# Substitutions in a minibinder against a Micrococcaceae SAP domain-containing protein

Target sequence: MNATDIPERPWLSPALDGTEFARWYWTKNELVAFARQQGIRTGGGKAELAGRLMAFLDGTPIPAPVVRKRAGKQLAPPLS

Starting binder, 94 residues: QRLDRFYRRLRFILREFRRQFRRLPGEDLALLRQFRANVAGIARRNGVSFDEFFARLERGEFASFSRALREDLREFERDNPGQIAALERILRRQ

This is the structural model for those sequences.
């Protein structure tokens, strides 16, 4: 095995579903930043925030891969 | 010194995983791959490639890690109690 065989954590984005979100470790700072970008309440402890984000990702199935006619800041990178 | 001990334990796990990965049972391999991937993600979040992070660990350059990276790694340890000890046990059996 070499370094190229090790899975790379995805960036946290609305394209993840709750199952994929749950497979990875996220810092609280990452969860808060993502929640703010999505307009989701950031209060409470880390576990409560992660639960809200998982529910959000499960309630909004993976969007179509095409970003069409979106207005506003949809071009901004979500986490970088 | 508790901080230095944590980094030495992390170095041990990552070094031994690289040395032993071909001999590890599949379930142990999966645990160690996930551990390394999570550590690499934390390093990347802080602007440090895994190769650079591991090189600094190997050289004992723990003081060179930013405060943010150190805080994220402590959060990871707190969120995963007993994980480091369990992985050490796996790697020492070989």
């Amino acid at each position: 095995m070499n370094a190229t065989d090790i899975p790379e954590r995805p960036w946290l984005s609305p394209a993840l579903d709750g199952t994929e979100f749950a497979r990875w470790y996220w810092t609280k700072n990452e969860l808060v930043a993502f929640a703010r970008q999505q307009g989701i309440r950031t209060g409470g402890g880390k576990a409560e925030l992660a639960g809200r984000l998982m529910a959000f990702l499960d309630g909004t199935p993976i969007p179509a891969p095409v970003v069409r006619k979106r207005a506003g800041k949809q071009l901004a990178p979500p986490l970088s | 010194q508790r901080l230095d001990r944590f980094y030495r334990r992390l170095r041990f796990i990552l070094r031994e995983f690289r040395r032993q990965f071909r001999r590890l049972p599949g379930e142990d391999l999966a645990l160690l791959r996930q551990f390394r991937a999570n550590v690499a993600g934390i390093a990347r979040r802080n602007g440090v490639s895994f190769d650079e992070f591991f090189a600094r660990l190997e050289r004992g350059e723990f003081a060179s890690f930013s405060r943010a990276l150190r805080e994220d790694l402590r959060e990871f340890e707190r969120d995963n109690p007993g994980q480091i000890a369990a992985l050490e046990r796996i790697l020492r059996r070989q």

The site combined the target's N-terminal stretch, Met1 to Trp11, with the segment from Arg23 to Glu30 and the helical Lys46. The binder approached mainly with helices 2 and 4, which met around the target's loop residue Tyr25. All structures and binding effects here were computed, and none were measured.

## Trial 1: Gln34 to Glu

Against the starting design, Gln34 to Glu was predicted to give a poorer binder. This helix 2 glutamine had hydrogen-bonded to the backbone of target Arg23, which glutamate only grazed. An amide can donate to a backbone carbonyl and a carboxylate cannot, which may explain the loss.

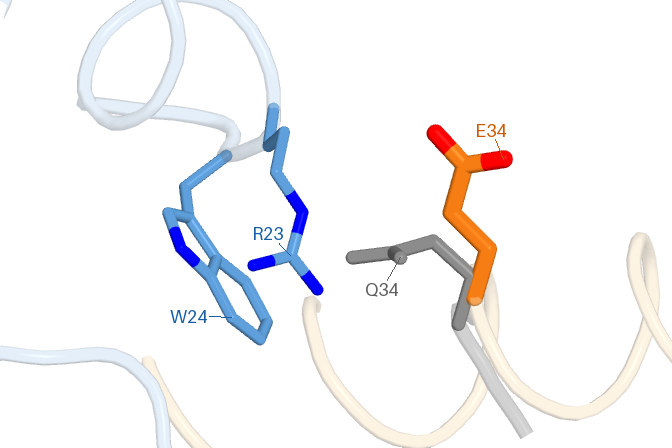
Gln34 to Glu near target Arg23 and Trp24, with the old side chain gray, the new one orange and target residues blue. The close-ups each come from a single predicted structure, whose polar contacts are dashed; the text counts only contacts that most of the models share.

## Trial 2: Phe21 to Tyr

For Phe21 to Tyr, in helix 1, expected binding was on par with the starting design's. Both rings rested on target Met1, and tyrosine added a hydrogen bond to target Asp5. That bond may merely have replaced one with water. Phe21 stayed.

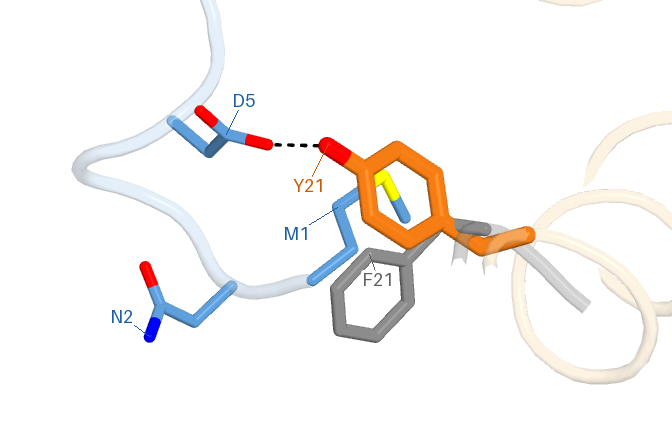
Phe21 to Tyr with target Met1, Asn2 and Asp5.

## Trial 3: Arg44 to Tyr

Changing Arg44 to Tyr, in helix 2, lowered predicted affinity. Arginine had lain against target Trp11, formed a salt bridge with Glu8 and hydrogen-bonded to the backbone of Arg9, despite their like charges. Tyrosine kept only the Trp11 contact, the pose shifted, and binder Arg33 lost its bond to the target's Asp5 backbone. A rigid ring apparently could not replace arginine's flexible reach.

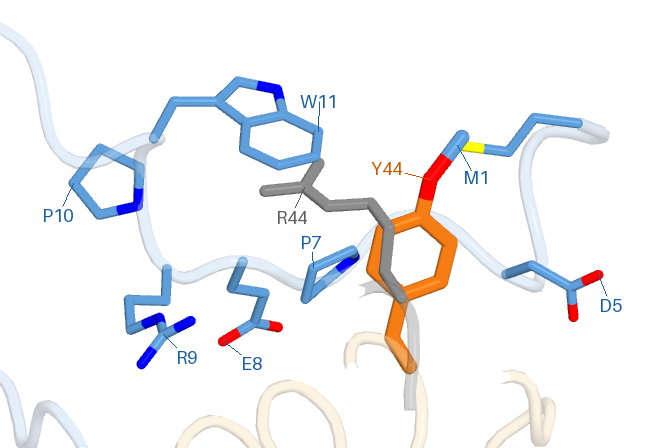
Arg44 to Tyr beside target Glu8, Arg9 and Trp11.

## Trial 4: Asp79 to Glu

With Asp79 to Glu, in helix 4, modelled binding weakened. Both acids hydrogen-bonded to target Tyr25, packed against it and paired with target Lys46. Binder Glu75 gained a bond to Tyr25, while binder Arg45 lost its salt bridge to target Glu30. The contacts offered no clear explanation, though the shorter acid may have fitted better.

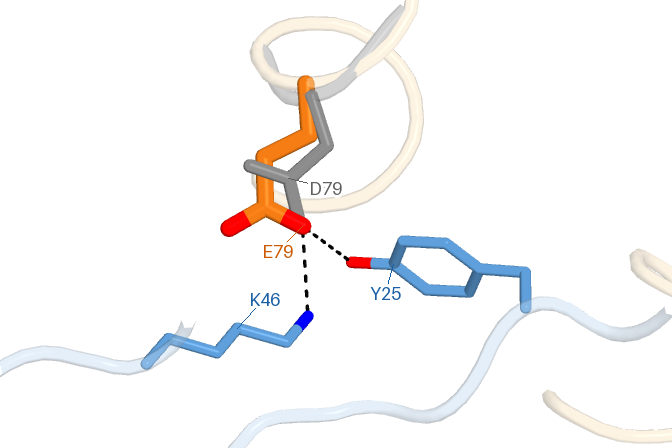
Asp79 to Glu with target Tyr25 and Lys46.

## Trial 5: Arg45 to Ser

Arg45 to Ser, in helix 2, was predicted to make a better binder than the starting design. A hydrogen bond replaced the salt bridge to target Glu30. Binder Gly41 gained a backbone hydrogen bond to target Arg9, while binder Arg44 lost its salt bridge to target Glu8. The small, neutral serine may have let the helix settle near Arg9 without repulsion. This became the best design so far.

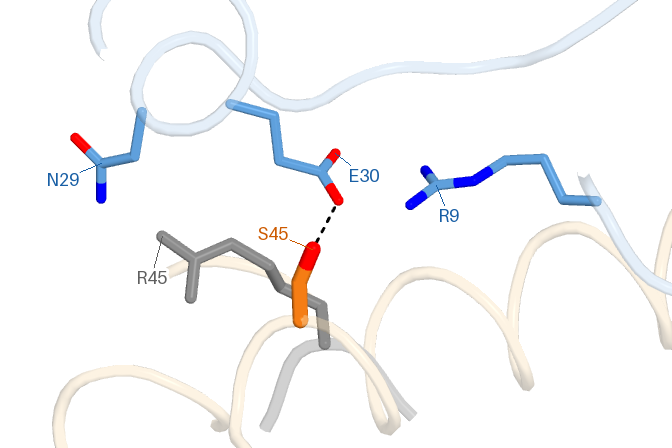
Arg45 to Ser near target Arg9, Asn29 and Glu30.

## Trial 6: Ala37 to Leu and Asn80 to His

For Ala37 to Leu with Asn80 to His, expected binding was weaker than that of the best design so far. In helix 2, leucine extended alanine's contact with target Trp24 to Ile6 and Glu8. The loop histidine leaned on target Tyr25, which asparagine had only brushed, and binder Arg44 regained its salt bridge. Crowding could have offset these gains, but neither substitution was tested alone.

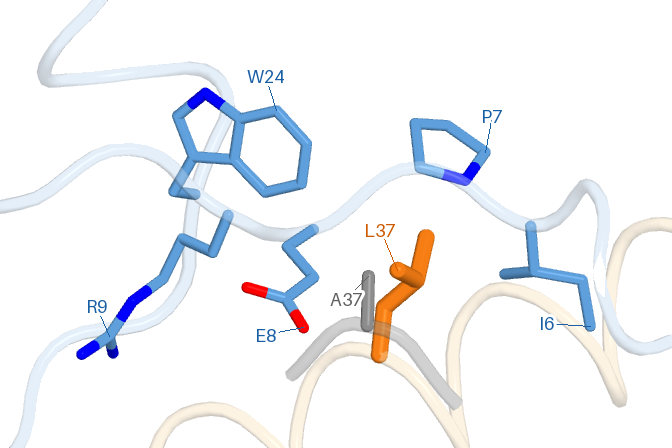
Ala37 to Leu among target Ile6, Glu8 and Trp24.

## Trial 7: Ala37 to Phe and Ile42 to Met

Together, Ala37 to Phe and Ile42 to Met sharply reduced predicted affinity. Phenylalanine reached past target Trp24 to Ile6 and Pro7. Methionine, also in helix 2, kept isoleucine's contact with target Tyr25 and added Thr27. Again there was more contact, perhaps because the side chains overfilled the available space.

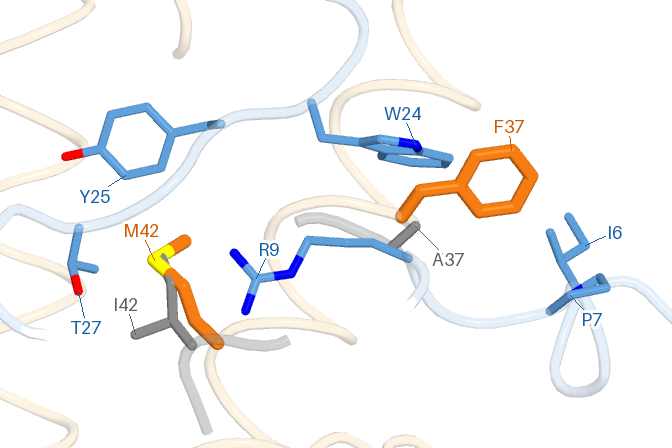
Ala37 to Phe and Ile42 to Met with target Ile6, Pro7, Trp24, Tyr25 and Thr27.

## Trial 8: Arg22 to Met and Asp79 to Tyr

With Arg22 to Met and Asp79 to Tyr, modelled binding declined. Position 22, in helix 1, went from no stable contact to skimming target Asn2. Tyrosine lay against target Lys46 but lost aspartate's salt bridge and its contacts with target Tyr25, making it the likelier cause. Binder Ser45 also lost its hydrogen bond.

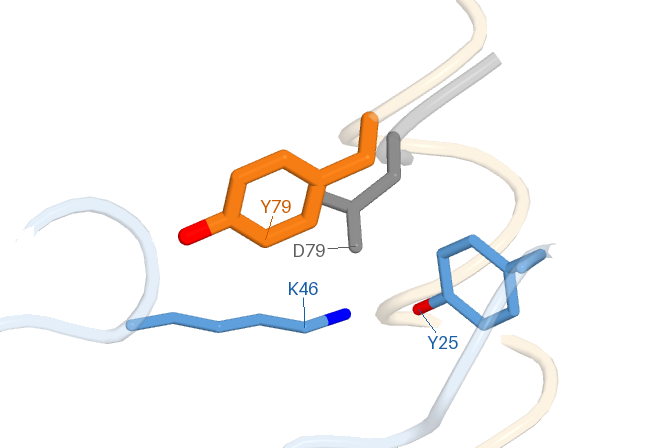
Asp79 to Tyr beside target Tyr25 and Lys46.

## Trial 9: Arg33 to Glu and Ile42 to Glu

Arg33 to Glu plus Ile42 to Glu was predicted to leave a far poorer binder, and the complex could not be modelled reliably. These helix 2 residues had packed against target Pro7 and Tyr25, respectively. Burying a charge beside Tyr25 would plausibly be costly, although either glutamate could have contributed.

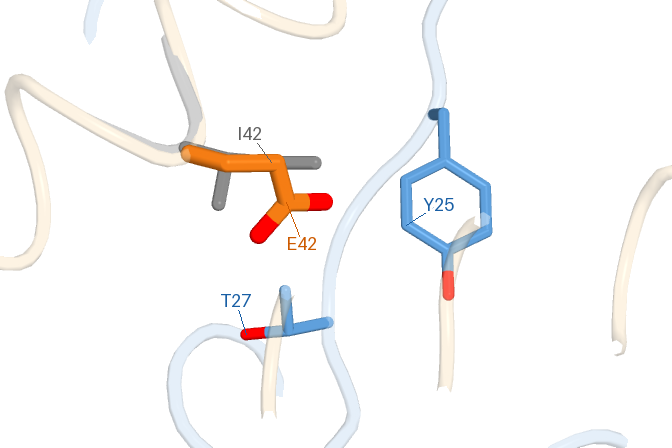
Ile42 to Glu, overlaid on the earlier design's pose, with target Tyr25 and Thr27.

## Trial 10: Arg44 to Pro and Phe76 to Arg

For Arg44 to Pro with Phe76 to Arg, expected binding was much weaker, with no dependable binding arrangement. Arg44 had contacted target Trp11 and bonded to the Arg9 and Pro10 backbone. Phe76, in helix 4, had packed against target Tyr25 and bonded to it through its own backbone. Proline could have distorted helix 2, while arginine put charge in place of a nonpolar ring.

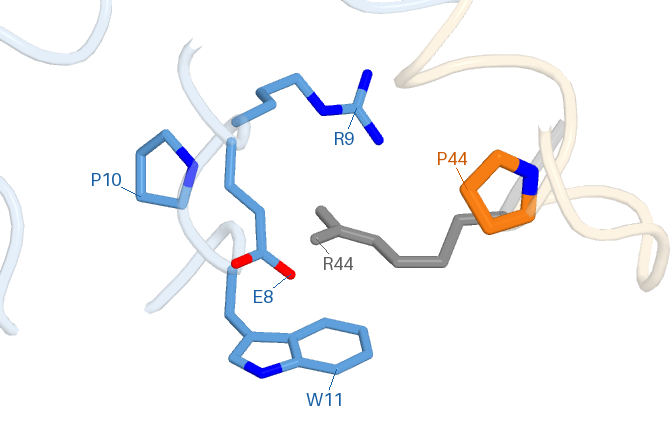
Arg44 to Pro near target Arg9, Pro10 and Trp11.

## Trial 11: Arg22 to Ala

Changing Arg22 to Ala left predicted affinity about the same. Neither residue made lasting contact with the target, consistent with position 79 having driven the loss in trial 8. Arg22 stayed.

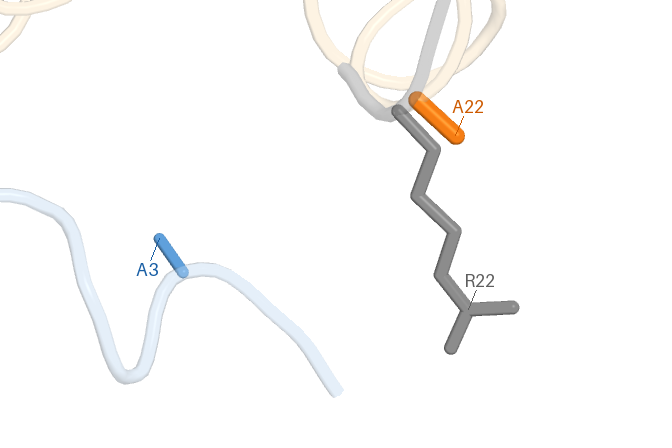
Arg22 to Ala with target Ala3.

## Trial 12: Leu29 to Pro and Arg44 to Glu

With Leu29 to Pro and Arg44 to Glu, modelled binding weakened. Position 29 had no consistent target contact before or after, though proline might have disturbed helix 2. Glutamate lost all of arginine's stable contacts with target Arg9, Pro10 and Trp11, possibly because it was shorter and could not donate hydrogen bonds.

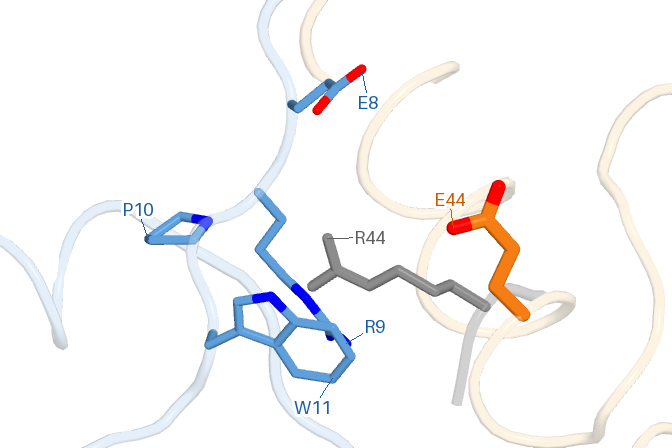
Arg44 to Glu beside target Glu8, Arg9, Pro10 and Trp11.

## Trial 13: Ile42 to Leu and Glu75 to Arg

Ile42 to Leu with Glu75 to Arg was predicted to give a much poorer binder. Leucine still met target Tyr25. Glu75, in helix 4, had hydrogen-bonded to target Tyr25 and the Lys28 backbone, packed against Thr27 and paired with Lys46. Arginine merely grazed Tyr25, and binder Gly41 lost its backbone bond. Reversing the charge beside the target's lysines seemed the likelier cause.

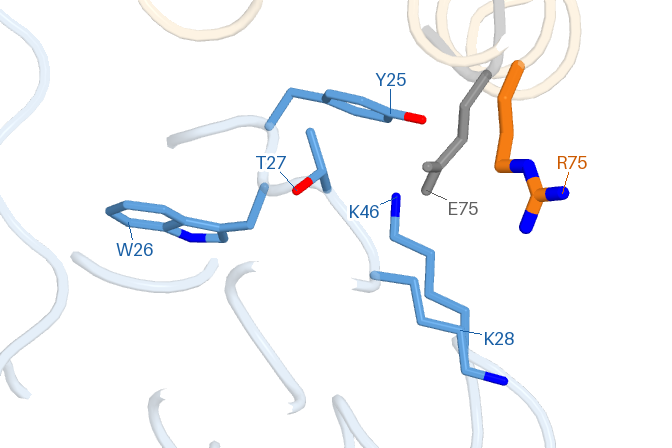
Glu75 to Arg near target Tyr25, Thr27, Lys28 and Lys46.

## Trial 14: Arg33 to Ala and Ala37 to Gly

For Arg33 to Ala with Ala37 to Gly, expected binding was stronger than that of the best design so far. Alanine preserved the packing against target Pro7. Glycine gave up alanine's packing on target Trp24 and only brushed Pro7, Arg9 and Trp24. Less bulk may have let helix 2 seat more comfortably, though the credit could not be divided. Both substitutions were carried forward with Ser45.

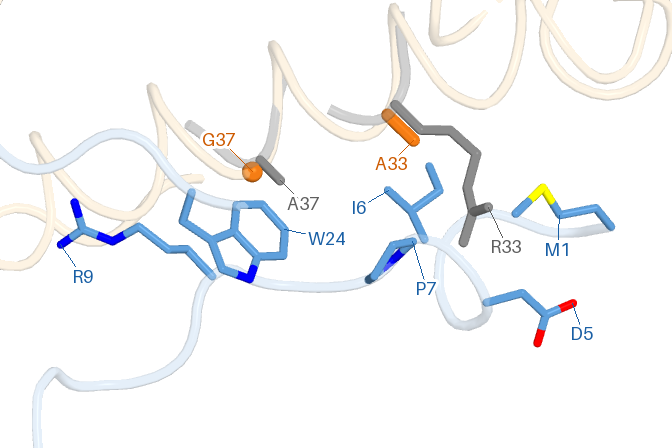
Arg33 to Ala and Ala37 to Gly with target Pro7, Arg9 and Trp24.

## Trial 15: Ile42 to Trp and Glu75 to Lys

Combining Ile42 to Trp and Glu75 to Lys greatly lowered predicted affinity, and no credible pose emerged. Tryptophan may have been too large for isoleucine's place against target Tyr25 and Thr27. Lysine also put positive charge where glutamate had paired with target Lys46.

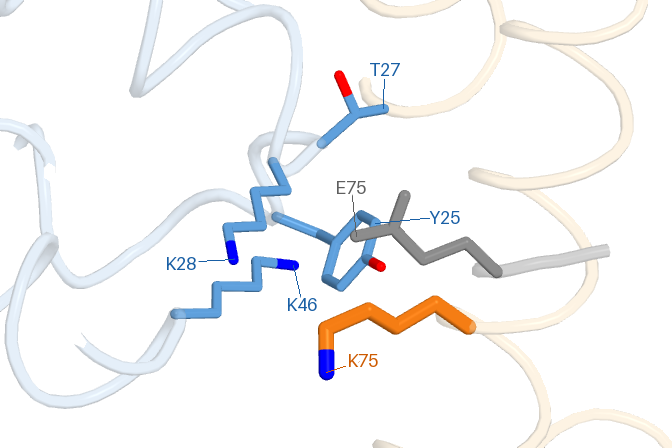
Glu75 to Lys with target Tyr25, Thr27, Lys28 and Lys46.

## Trial 16: Arg44 to Tyr and Glu75 to Thr

With Arg44 to Tyr and Glu75 to Thr, modelled binding fell. Tyrosine kept the contact with target Trp11, by then arginine's only partner. Threonine, short and neutral, lost glutamate's network and hardly reached target Tyr25. Binder Ser45 and Asp72 also lost hydrogen bonds to target Glu30 and Asn29, respectively. Since Tyr44 alone had been unfavorable earlier, both substitutions may have contributed.

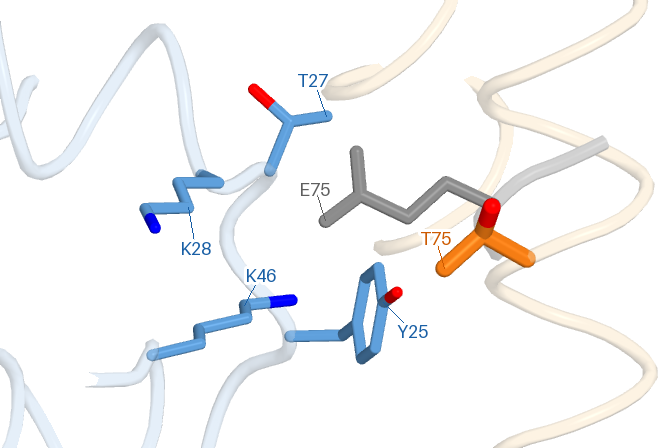
Glu75 to Thr beside target Tyr25, Thr27, Lys28 and Lys46.

## Trial 17: Ile42 to Val

Against the best design so far, Ile42 to Val was predicted to leave binding essentially unchanged. Valine, also nonpolar and beta-branched, kept the packing against target Tyr25 and Thr27. Hydrogen bonds from binder Ser45, Asp72 and the Glu75 backbone disappeared at little apparent cost. Ile42 stayed.

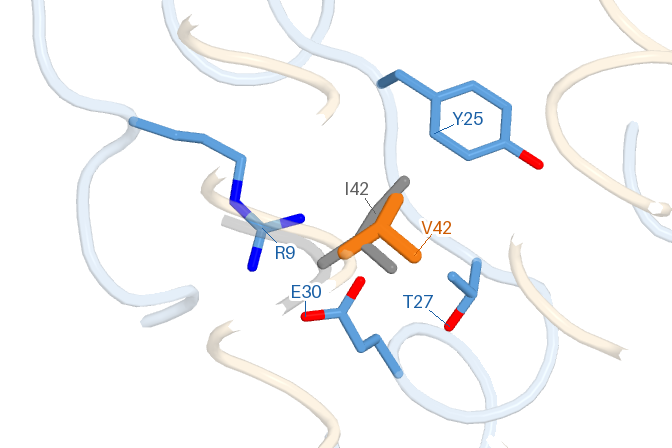
Ile42 to Val with target Tyr25 and Thr27.

## What this target wants from a binder

The overall best design came from trial 14 and carried Arg33 to Ala, Ala37 to Gly and Arg45 to Ser. It was predicted to bind far better than the starting design, with a confidently modelled interface.

Final sequence: QRLDRFYRRLRFILREFRRQFRRLPGEDLALLAQFRGNVAGIARSNGVSFDEFFARLERGEFASFSRALREDLREFERDNPGQIAALERILRRQ

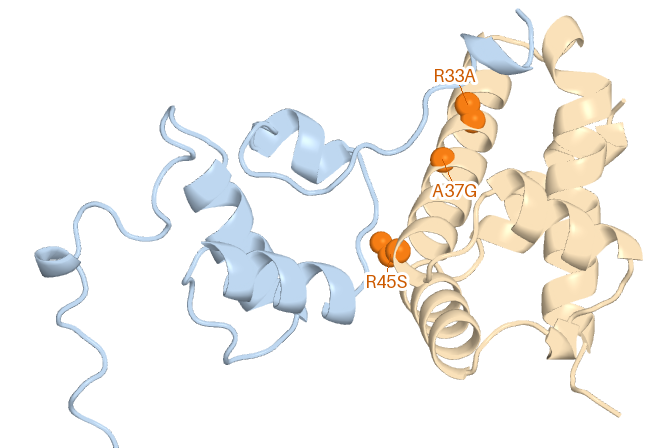
The final complex, with the target pale blue, the binder pale orange and the changed side chains as orange spheres.

The predictions favored surrounding target Tyr25 with a compact nonpolar residue at binder position 42 (Ile or Val), Phe76, and the acids Glu75 and Asp79, which also paired with target Lys46. Binder Asn38 bonded to the Tyr25 backbone throughout the start and final designs but was never varied. Along helix 2, the predictions favored an amide at 34, arginine at 44 against target Trp11, serine at 45, and the small Ala33 and Gly37 as a pair. Positions 21 and 22 tolerated tyrosine and alanine, respectively.

The predictions argued against bulk at 37, large or charged residues at 42, proline in helix 2 and replacing either acid at 75 or 79, although much of that evidence came from paired substitutions. Extra contact did not by itself improve predicted binding, and every substitution that was kept made a side chain smaller.